Mutations in a nanobody against a GntR-type protein

The starting design is a nanobody modelled against an HTH gntR-type domain-containing protein from Burkholderiales, whose sequence here may represent a single domain. All three CDR loops and part of the framework meet the target.

Target: MSGLDTQAFIPGQRLVEADLSAHFGVGRNSVREALQRLAAEGVVILLRHRGAVIRSLGLQDTLDVLDVAERMTGLLARSAARAGRSRDRNAQLRQAVKDLVAADRSQDASGFSRARRNFYRALLQLSGSQELRRLFPAIHMPIVHAQHRLPTLQKLRLDDYRHIARAVVSGDEEAADAAGSDHVRNVRAAILENAPPP

Starting nanobody: QVQLQESGGGLVQAGGSLRLSCAASGTDSDDLWTGWYRQAPGKQREWVAGINDFDYEIYADFVKGRFTISRDNAKNTVFLQMNSLKPEDTAVYYCNRLVFVGGVLYLPWGKGTQVTVSS

In silico complex, binder last:
């Protein structure tokens, strides 16, 4: 088992249920359930013959993900704003913004990524929606961030996160929705500006 | 280069409780899932519970509300609280994580921690 702890899976790689089950010593039902969850989160594409492919996002696929993310991020921010004025309930959001600022100042990419995840967790907590928690991985764009790394995206995202938090804390549902949607449009623009031609 | 360490296993009487920890260390990563699995002697490893990066929790049917998965965001640690333990819960418990590092997907596993439930 220890020789398996460094298994790497690259975009476009085919995953076969039987091979994964044998390789990791995990029952086939568990592998099938894991692949189904990963497909629901946009990480793999299920194949009809008991397997999956690691999703590889071309530019058009990335833009399609961002279209959905724009609406869902706006909805998340709007929903969070409904409880955003409560100082006790918004404390985690305020702390996540503080951590984002600190990580940006120290050029701590790992800390920024962690604080960004805490920022979205705080929004989801304020929203009170288990359905958004379930669906947000599919539109959180984990694969977009992993496959489309941009040097300038961190500072752009920090400004956007501050705008979202300000709108949410003020309880302004319309401004929060707009700030969330604008953030995704800014990410889209940054990716388009830095994308190599096909 | 992400390394996982389980802890918190041990011997406990039926009906008792244990809390397992899965601590991650190593290089920068974007985590997607953390899962808990178990392997009883002579059996294949089976999934127990999972938590995504946004605290959505999913459980296998056989834990029936007895187990709770949670995260400590400050310490990059995921926990499995196991209550109302039964002798059939005796197994080595493993955690894994699904992570992106530099655009590549990795699935590190911990080395496991023994849980033994006596009657």
């Amino acid at each position: 088992m220890s020789g398996l702890d460094t298994q790497a899976f690259i975009p476009g790689q085919r995953l076969v249920e039987a091979d994964l089950s044998a390789h990791f010593g995990v029952g086939r039902n568990s592998v099938r359930e894991a692949l189904q969850r990963l497909a629901a989160e946009g990480v793999v594409i299920l194949l009809r013959h008991r397997g999956a492919v690691i999703r590889s996002l071309g530019l058009q696929d990335t833009l399609d993900v961002l279209d959905v993310a724009e609406r869902m991020t706006g909805l998340l921010a709007r929903s969070a704003a409904r409880a955003g004025r409560s100082r006790d309930r918004n404390a985690q959001l305020r702390q996540a913004v503080k951590d984002l600022v600190a990580a940006d100042r120290s050029q701590d990419a790992s800390g920024f990524s962690r604080a960004r995840r805490n920022f979205y967790r705080a929004l989801l907590q304020l929203s009170g929606s288990q359905e958004l928690r379930r669906l947000f991985p599919a539109i959180h764009m984990p694969i977009v961030h992993a496959q489309h790394r941009l040097p300038t995206l961190q500072k752009l995202r920090l400004d956007d996160y501050r705008h979202i938090a300000r709108a949410v804390v003020s309880g302004d549902e319309e401004a929060a929705d707009a700030a969330g949607s604008d953030h995704v449009r800014n990410v889209r623009a940054a990716i388009l500006e830095n994308a190599p031609p096909p | 280069q992400v390394q996982l360490q389980e802890s918190g296993g041990g011997l406990v009487q039926a009906g008792g409780s244990l809390r397992l920890s899965c601590a991650a260390s190593g290089t920068d990563s974007d985590d997607l899932w953390t899962g808990w699995y178990r392997q009883a002697p002579g059996k294949q490893r089976e999934w127990v519970a999972g938590i995504n990066d946004f605290d959505y929790e999913i459980y296998a049917d056989f834990v029936k509300g007895r187990f709770t998965i949670s995260r400590d965001n400050a310490k990059n640690t995921v926990f499995l609280q196991m209550n109302s333990l039964k002798p059939e819960d005796t197994a080595v418990y493993y955690c894994n994580r699904l992570v992106f590092v530099g655009g590549v997907l990795y699935l590190p596993w911990g080395k496991g921690t023994q849980v033994t439930v006596s009657s």

Numbering is sequential along each chain, and residues belong to the binder unless marked as the target's. CDR1 and CDR2 form salt bridges with target R116, R117 and R121, and F54 lies among target Y120, L124, F136, P137 and H140. CDR3 pairs its backbone with the strand at target Q7 and F9, while the framework rests against target F24 to G27.

Structures and outcomes alike are computed, with no assay behind them. Each design is compared with the parent sequence, the best one up to that point.

The first design combines F54→H in CDR2 with L98→F in CDR3. F54 occupies its largely hydrophobic site, and L98 touches target L38. With both mutations, engagement with the target is predicted to be severely impaired. The model cannot place this binder reliably, so there are no contacts to interpret. A polar histidine may suit the site poorly, but the two effects cannot be separated.

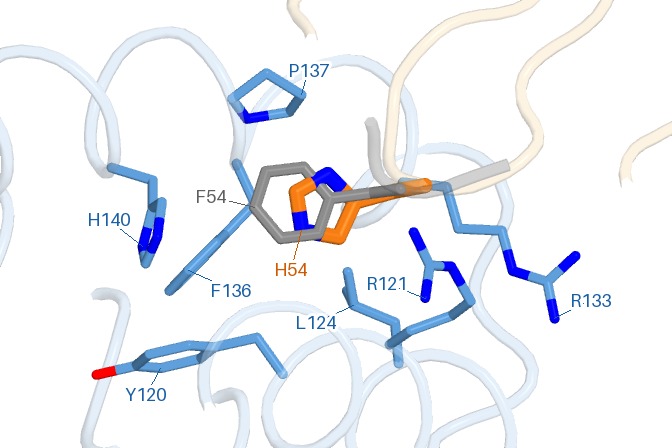
F54→H with target Y120, L124, F136, P137 and H140, showing the old side chain in gray, the new one in orange and target residues in blue. Only one of the repeated predictions is pictured each time, with dashes for its possible hydrogen bonds; the description keeps to bonds found in a majority of the models.

S29→F changes a CDR1 residue that grazes target S113 and R117, and L105→Y a CDR3 residue paired with target F9. Predicted affinity improves over the parent sequence, and both mutations are carried forward. Y105 keeps the backbone pairing, reaches target V43, I54 and M141, and hydrogen-bonds to target H145, while the F29 backbone bonds to target R117. The tyrosine plausibly fills space that leucine leaves open, though this design does not isolate it.

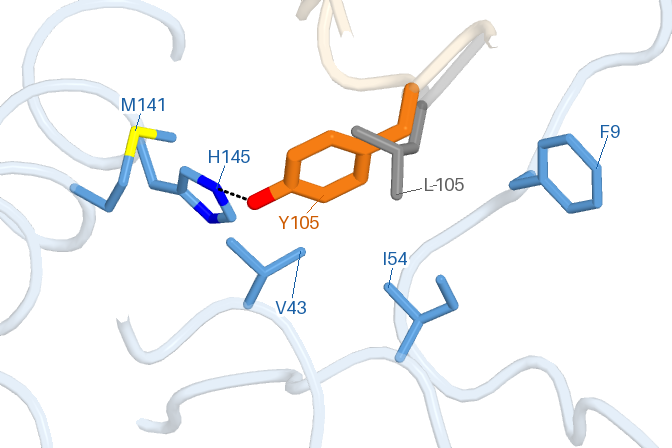
L105→Y with target F9, V43, I54, M141 and H145.

D53→Q removes a CDR2 charge paired with target R117 and R121, and P108→V replaces a CDR3 proline that only brushes target D5. Judged against the parent sequence, the modelled hold is firmer, and both mutations are kept. Q53 loses the salt bridges but retains a backbone hydrogen bond to target R121. V108 remains peripheral, although neighboring L107 gains a backbone bond to target Q7. Valine may favor strand pairing more than proline does, but the contacts do not settle the cause.

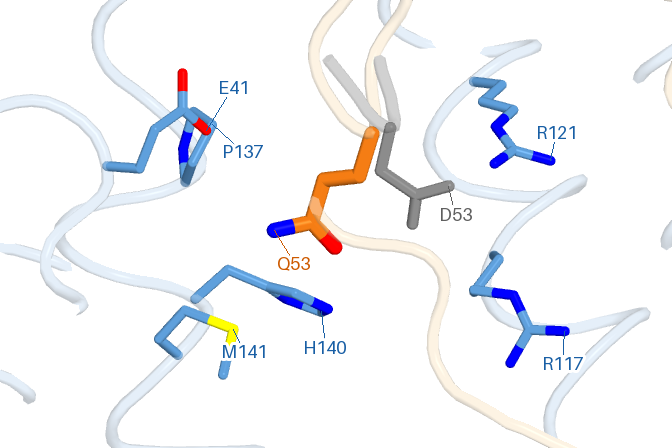
D53→Q with target E41, R117, R121 and P137.

L107→I alters a CDR3 residue that pairs with target Q7 and lies against target F9 and F24. The mutation is predicted to be neutral for binding and is not kept. Isoleucine preserves the pairing and the contact with target F9, so the lost contact with target F24 appears dispensable.

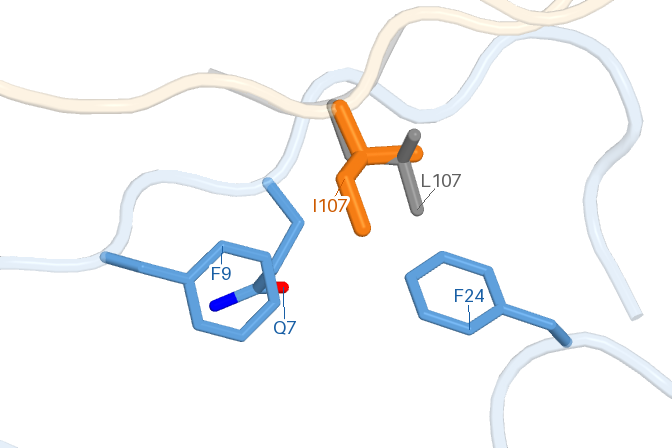
L107→I with target Q7, F9 and F24.

F54→L removes the ring from the site around target Y120, and L107→F adds one beside target F9 and F24. If the binder takes on both, its engagement will likely be impaired, so the parent sequence stands. L54 no longer reaches target H140, and F107 trades target F24 for target L38. A less completely filled site at position 54 is a plausible cause, though either mutation could contribute.

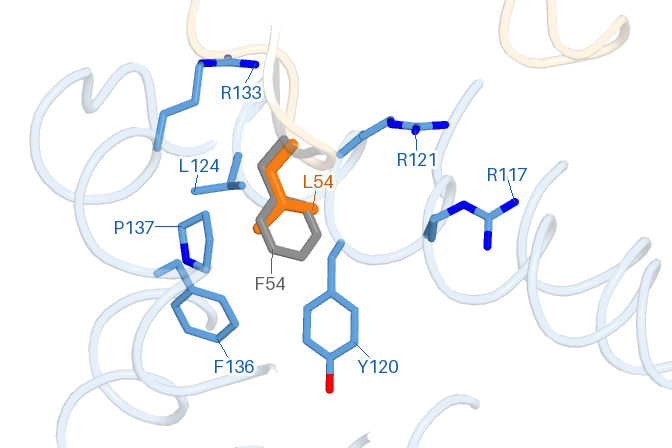
F54→L with target Y120, L124, F136 and P137.

L98→N and V104→T make two CDR3 side chains polar. L98 touches target L38 and V43, and V104 touches target A8 and I10. Predicted affinity shows no real departure from the parent sequence, which is retained. N98 keeps only target L38 and T104 only target A8, suggesting that the other hydrophobic contacts contribute little.

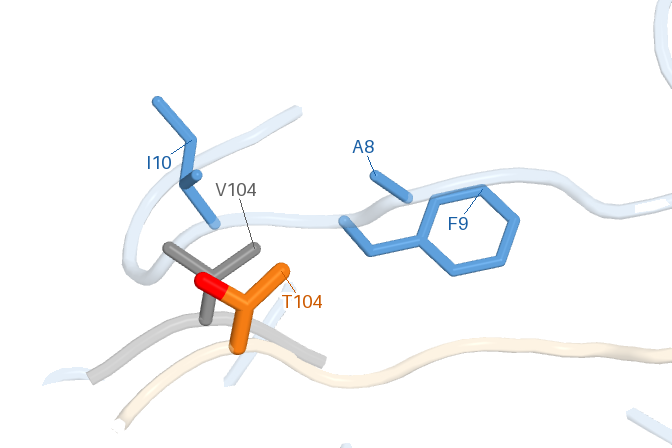
V104→T with target A8, F9 and I10.

I58→S shortens a CDR2 side chain resting on target R37. The modelled hold is neither firmer nor looser, and the mutation is dropped. Serine hydrogen-bonds to the same arginine, so a polar contact may simply substitute for a nonpolar one.

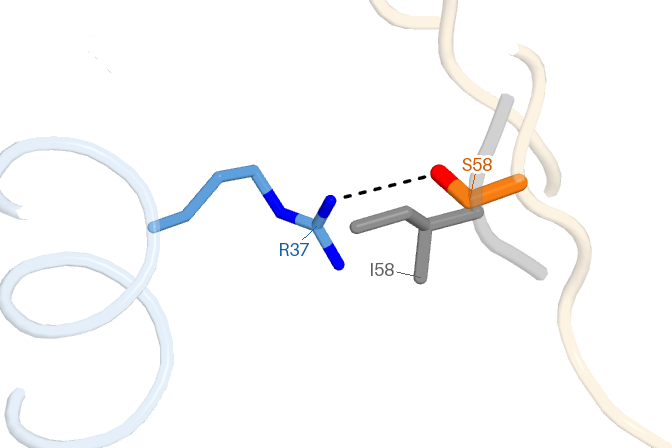
I58→S with target R37.

L98→F is next paired with L107→R, replacing the leucines that touch target L38 and V43 and target F9 and F24, respectively. The pair is predicted to be neutral and is not adopted. F98 adds a contact with target F9, while R107 keeps target F24 and the backbone pairing. Phenylalanine can evidently fit at position 98, which points toward F54→H in the first design, although the background differs.

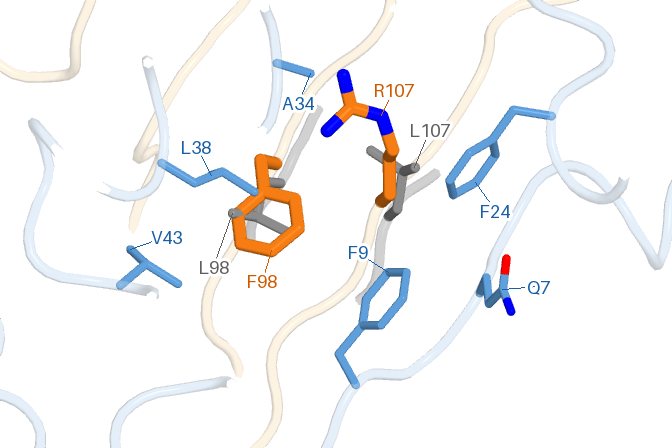
L107→R and L98→F with target Q7, F9, F24, L38 and V43.

L98→Y is tested alone at the position touching target L38 and V43. Engagement will likely be preserved, and the parent sequence stays. Tyrosine contacts only target L38, as asparagine does, suggesting tolerance of both size and polarity here.

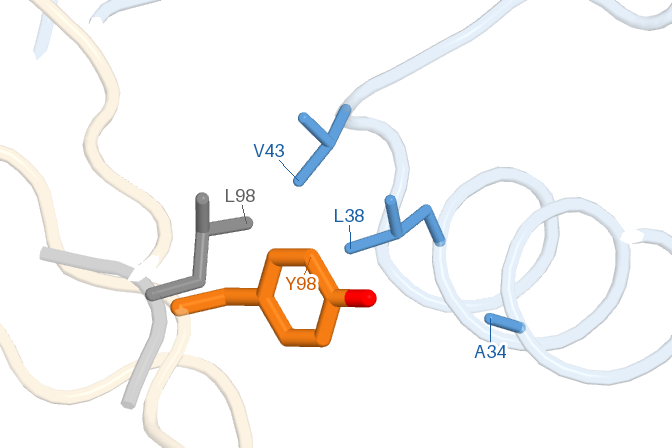
L98→Y with target A34, L38 and V43.

F54→Q puts an amide in place of the ring beside target Y120 and F136, and V108→L enlarges a residue at the edge of target D5 and T6. Predicted affinity declines from the parent sequence, and neither mutation is kept. L108 gains contact with target T6, but Q54 retains only target L124 and P137. Every design lacking F54 has now fared worse, which implicates its ring, although each also carries a second mutation.

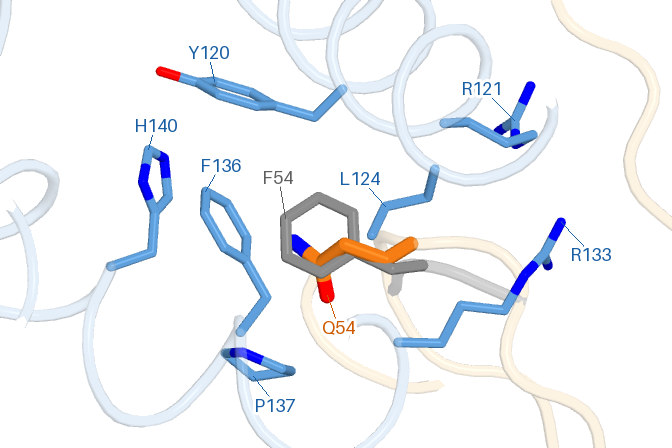
F54→Q with target Y120, L124, F136, P137 and H140.

N52→Y replaces a CDR2 residue hydrogen-bonded to target E41 and the backbone of target R133, while L98→G removes the side chain touching target L38 and V43. The modelled hold is looser, so the parent sequence stands. Y52 lies against target R37, A40 and E41 without either hydrogen bond, and G98 scarcely reaches target L38. Lost polar bonds or a gap at position 98 could each account for the decline.

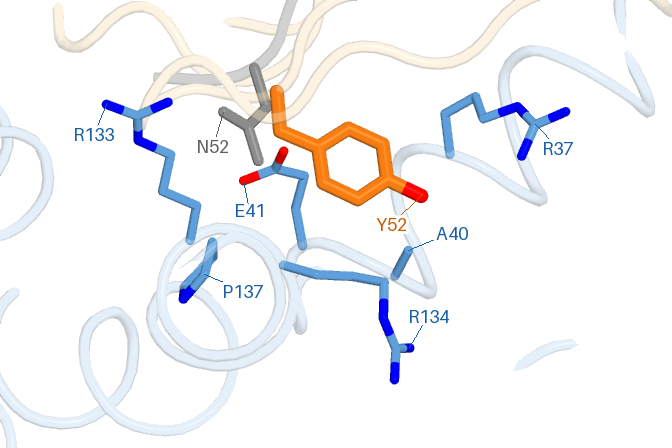
N52→Y with target R37, A40, E41 and R133.

W33→E exchanges a CDR1 ring resting on target R37 and E41 for an acid. The mutation is predicted to favor binding and joins the parent sequence. E33 forms a salt bridge with target R37, which probably outweighs both the lost packing and the nearby negative charge of target E41. Because the mutation is made alone, the gain can be assigned to it.

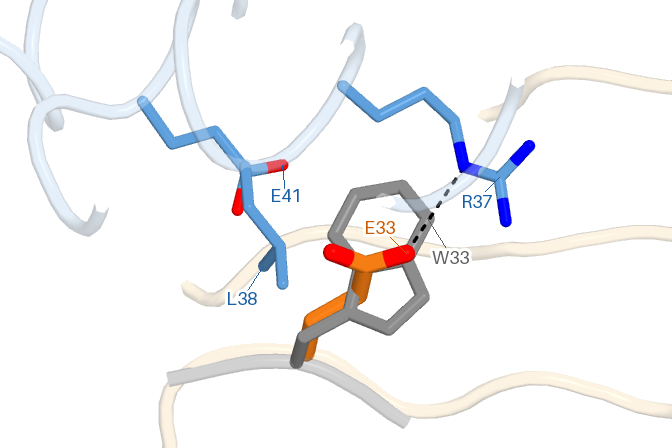
W33→E with target R37, L38 and E41.

L98→R introduces a charge beside target L38 and V43, and F100→L shrinks a CDR3 residue lying along target V144, H145 and H148. Together they will likely impair engagement, and both are discarded. R98 finds no consistent partner, and L100 keeps only target H145. As with glycine, position 98 loses its footing on target L38, which may matter, though F100→L could share the cost.

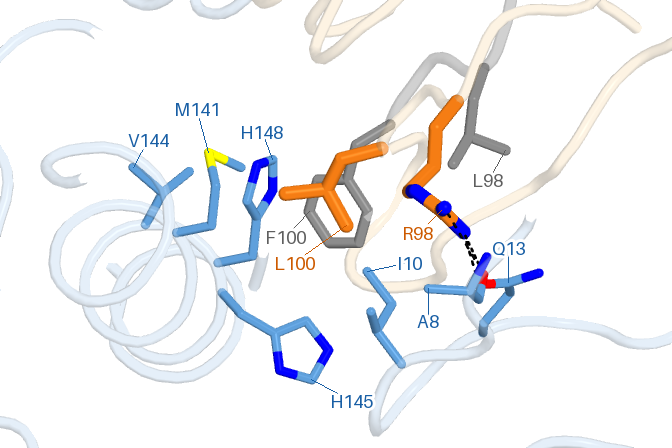
F100→L and L98→R with target M141, V144, H145 and H148.

E33→W restores tryptophan in place of the acid paired with target R37, and Y56→F removes the hydroxyl from a CDR2 ring against target R133 and R134. Predicted affinity falls below that of the parent sequence, which is retained. F56 keeps both contacts, whereas W33 returns to packing on target R37 and E41. The lost salt bridge is the likelier cause, given the earlier gain from W33→E.

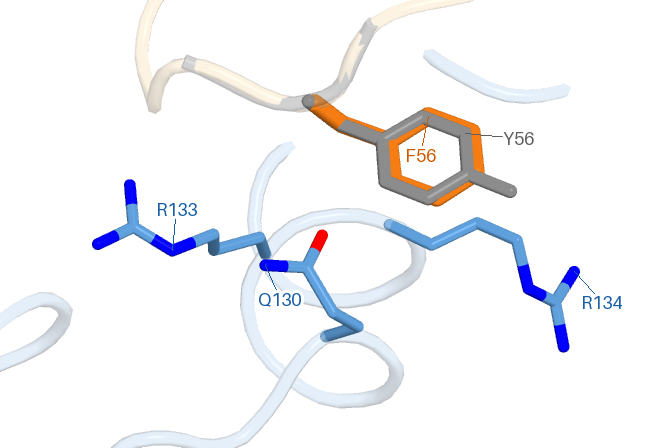
Y56→F with target Q130, R133 and R134.

Y56→F, at target R133 and R134, is then combined with Y105→L, which replaces the tyrosine reaching from target F9 to H145. The modelled hold is looser, and neither mutation is carried forward. F56 again keeps its contacts, but L105 touches only target F9. This supports a role for Y105, although Y56→F is never tested alone and may have its own cost.

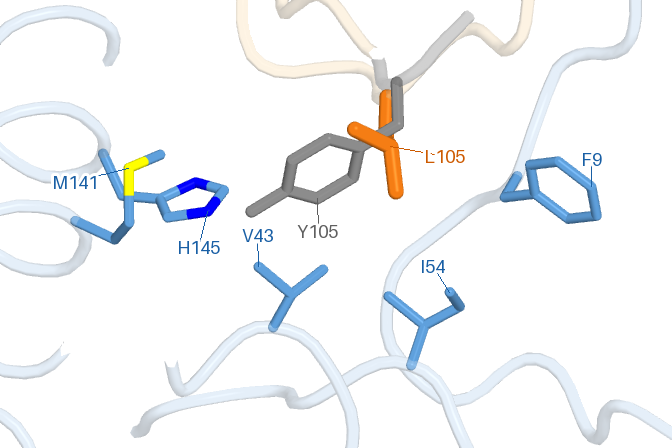
Y105→L with target F9, V43, I54, M141 and H145.

F100→V shortens the side chain along target V144, H145 and H148, and G103→A adds a methyl to a CDR3 residue whose backbone bonds to target H148. The pair is predicted to be neutral and is not kept. V100 now touches target M141 and A103 target P11. These contacts may compensate for those lost, and a ring at position 100 appears not to be essential.

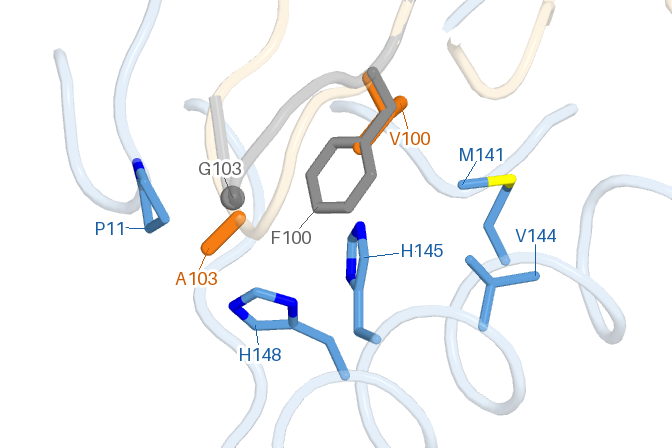
F100→V and G103→A with target P11, M141, V144, H145 and H148.

F29→E changes a residue whose backbone bonds to target R117, and Y56→Q removes the ring against target R133 and R134. Engagement will likely be preserved, and the parent sequence stands. E29 touches target S110, and Q56 keeps target R134. Neither ring seems necessary, which suggests that L105→Y supplied most of the gain it shared with S29→F.

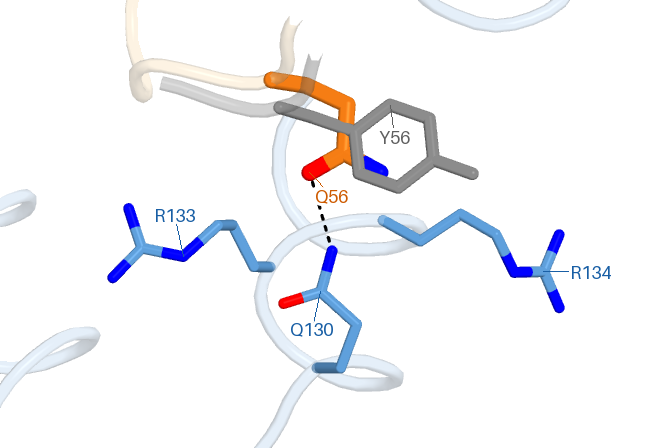
Y56→Q with target Q130, R133 and R134.

The best design overall carries S29→F, W33→E, D53→Q, L105→Y and P108→V. It is predicted to bind far better than the starting design, with a confidently modelled interface.

Final nanobody: QVQLQESGGGLVQAGGSLRLSCAASGTDFDDLETGWYRQAPGKQREWVAGINQFDYEIYADFVKGRFTISRDNAKNTVFLQMNSLKPEDTAVYYCNRLVFVGGVYYLVWGKGTQVTVSS

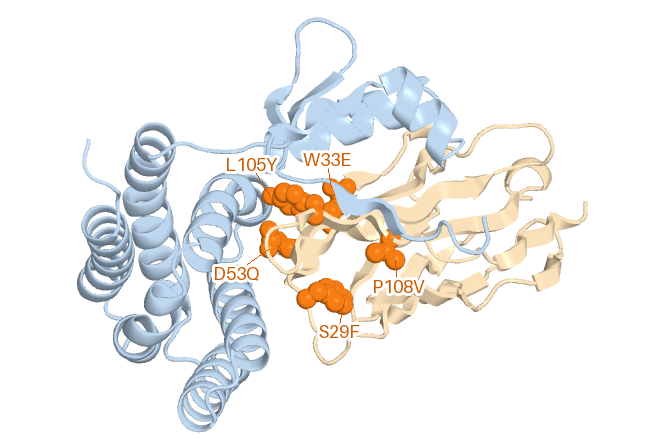
The whole final complex, with the target in pale blue, the binder in pale orange and side chains that differ from the start as orange spheres.

Against this target, the predictions favor phenylalanine at position 54, among target Y120, L124, F136, P137 and H140, and tyrosine at 105, reaching from target F9 to H145. They also favor glutamate at 33, facing target R37, and the combination of Q53 with V108. Backbone pairing with target Q7 and F9 and framework contacts around target V26 support these positions. Positions 29, 56, 58, 100, 104 and 107 accept at least some substitutions, and position 98 accepts varied uncharged side chains that still reach target L38.

The predictions disfavor tryptophan at 33. On the less direct evidence of paired mutations, they also disfavor smaller or polar residues at 54, leucine at 105, tyrosine in place of the hydrogen-bonding N52, and glycine or arginine at 98.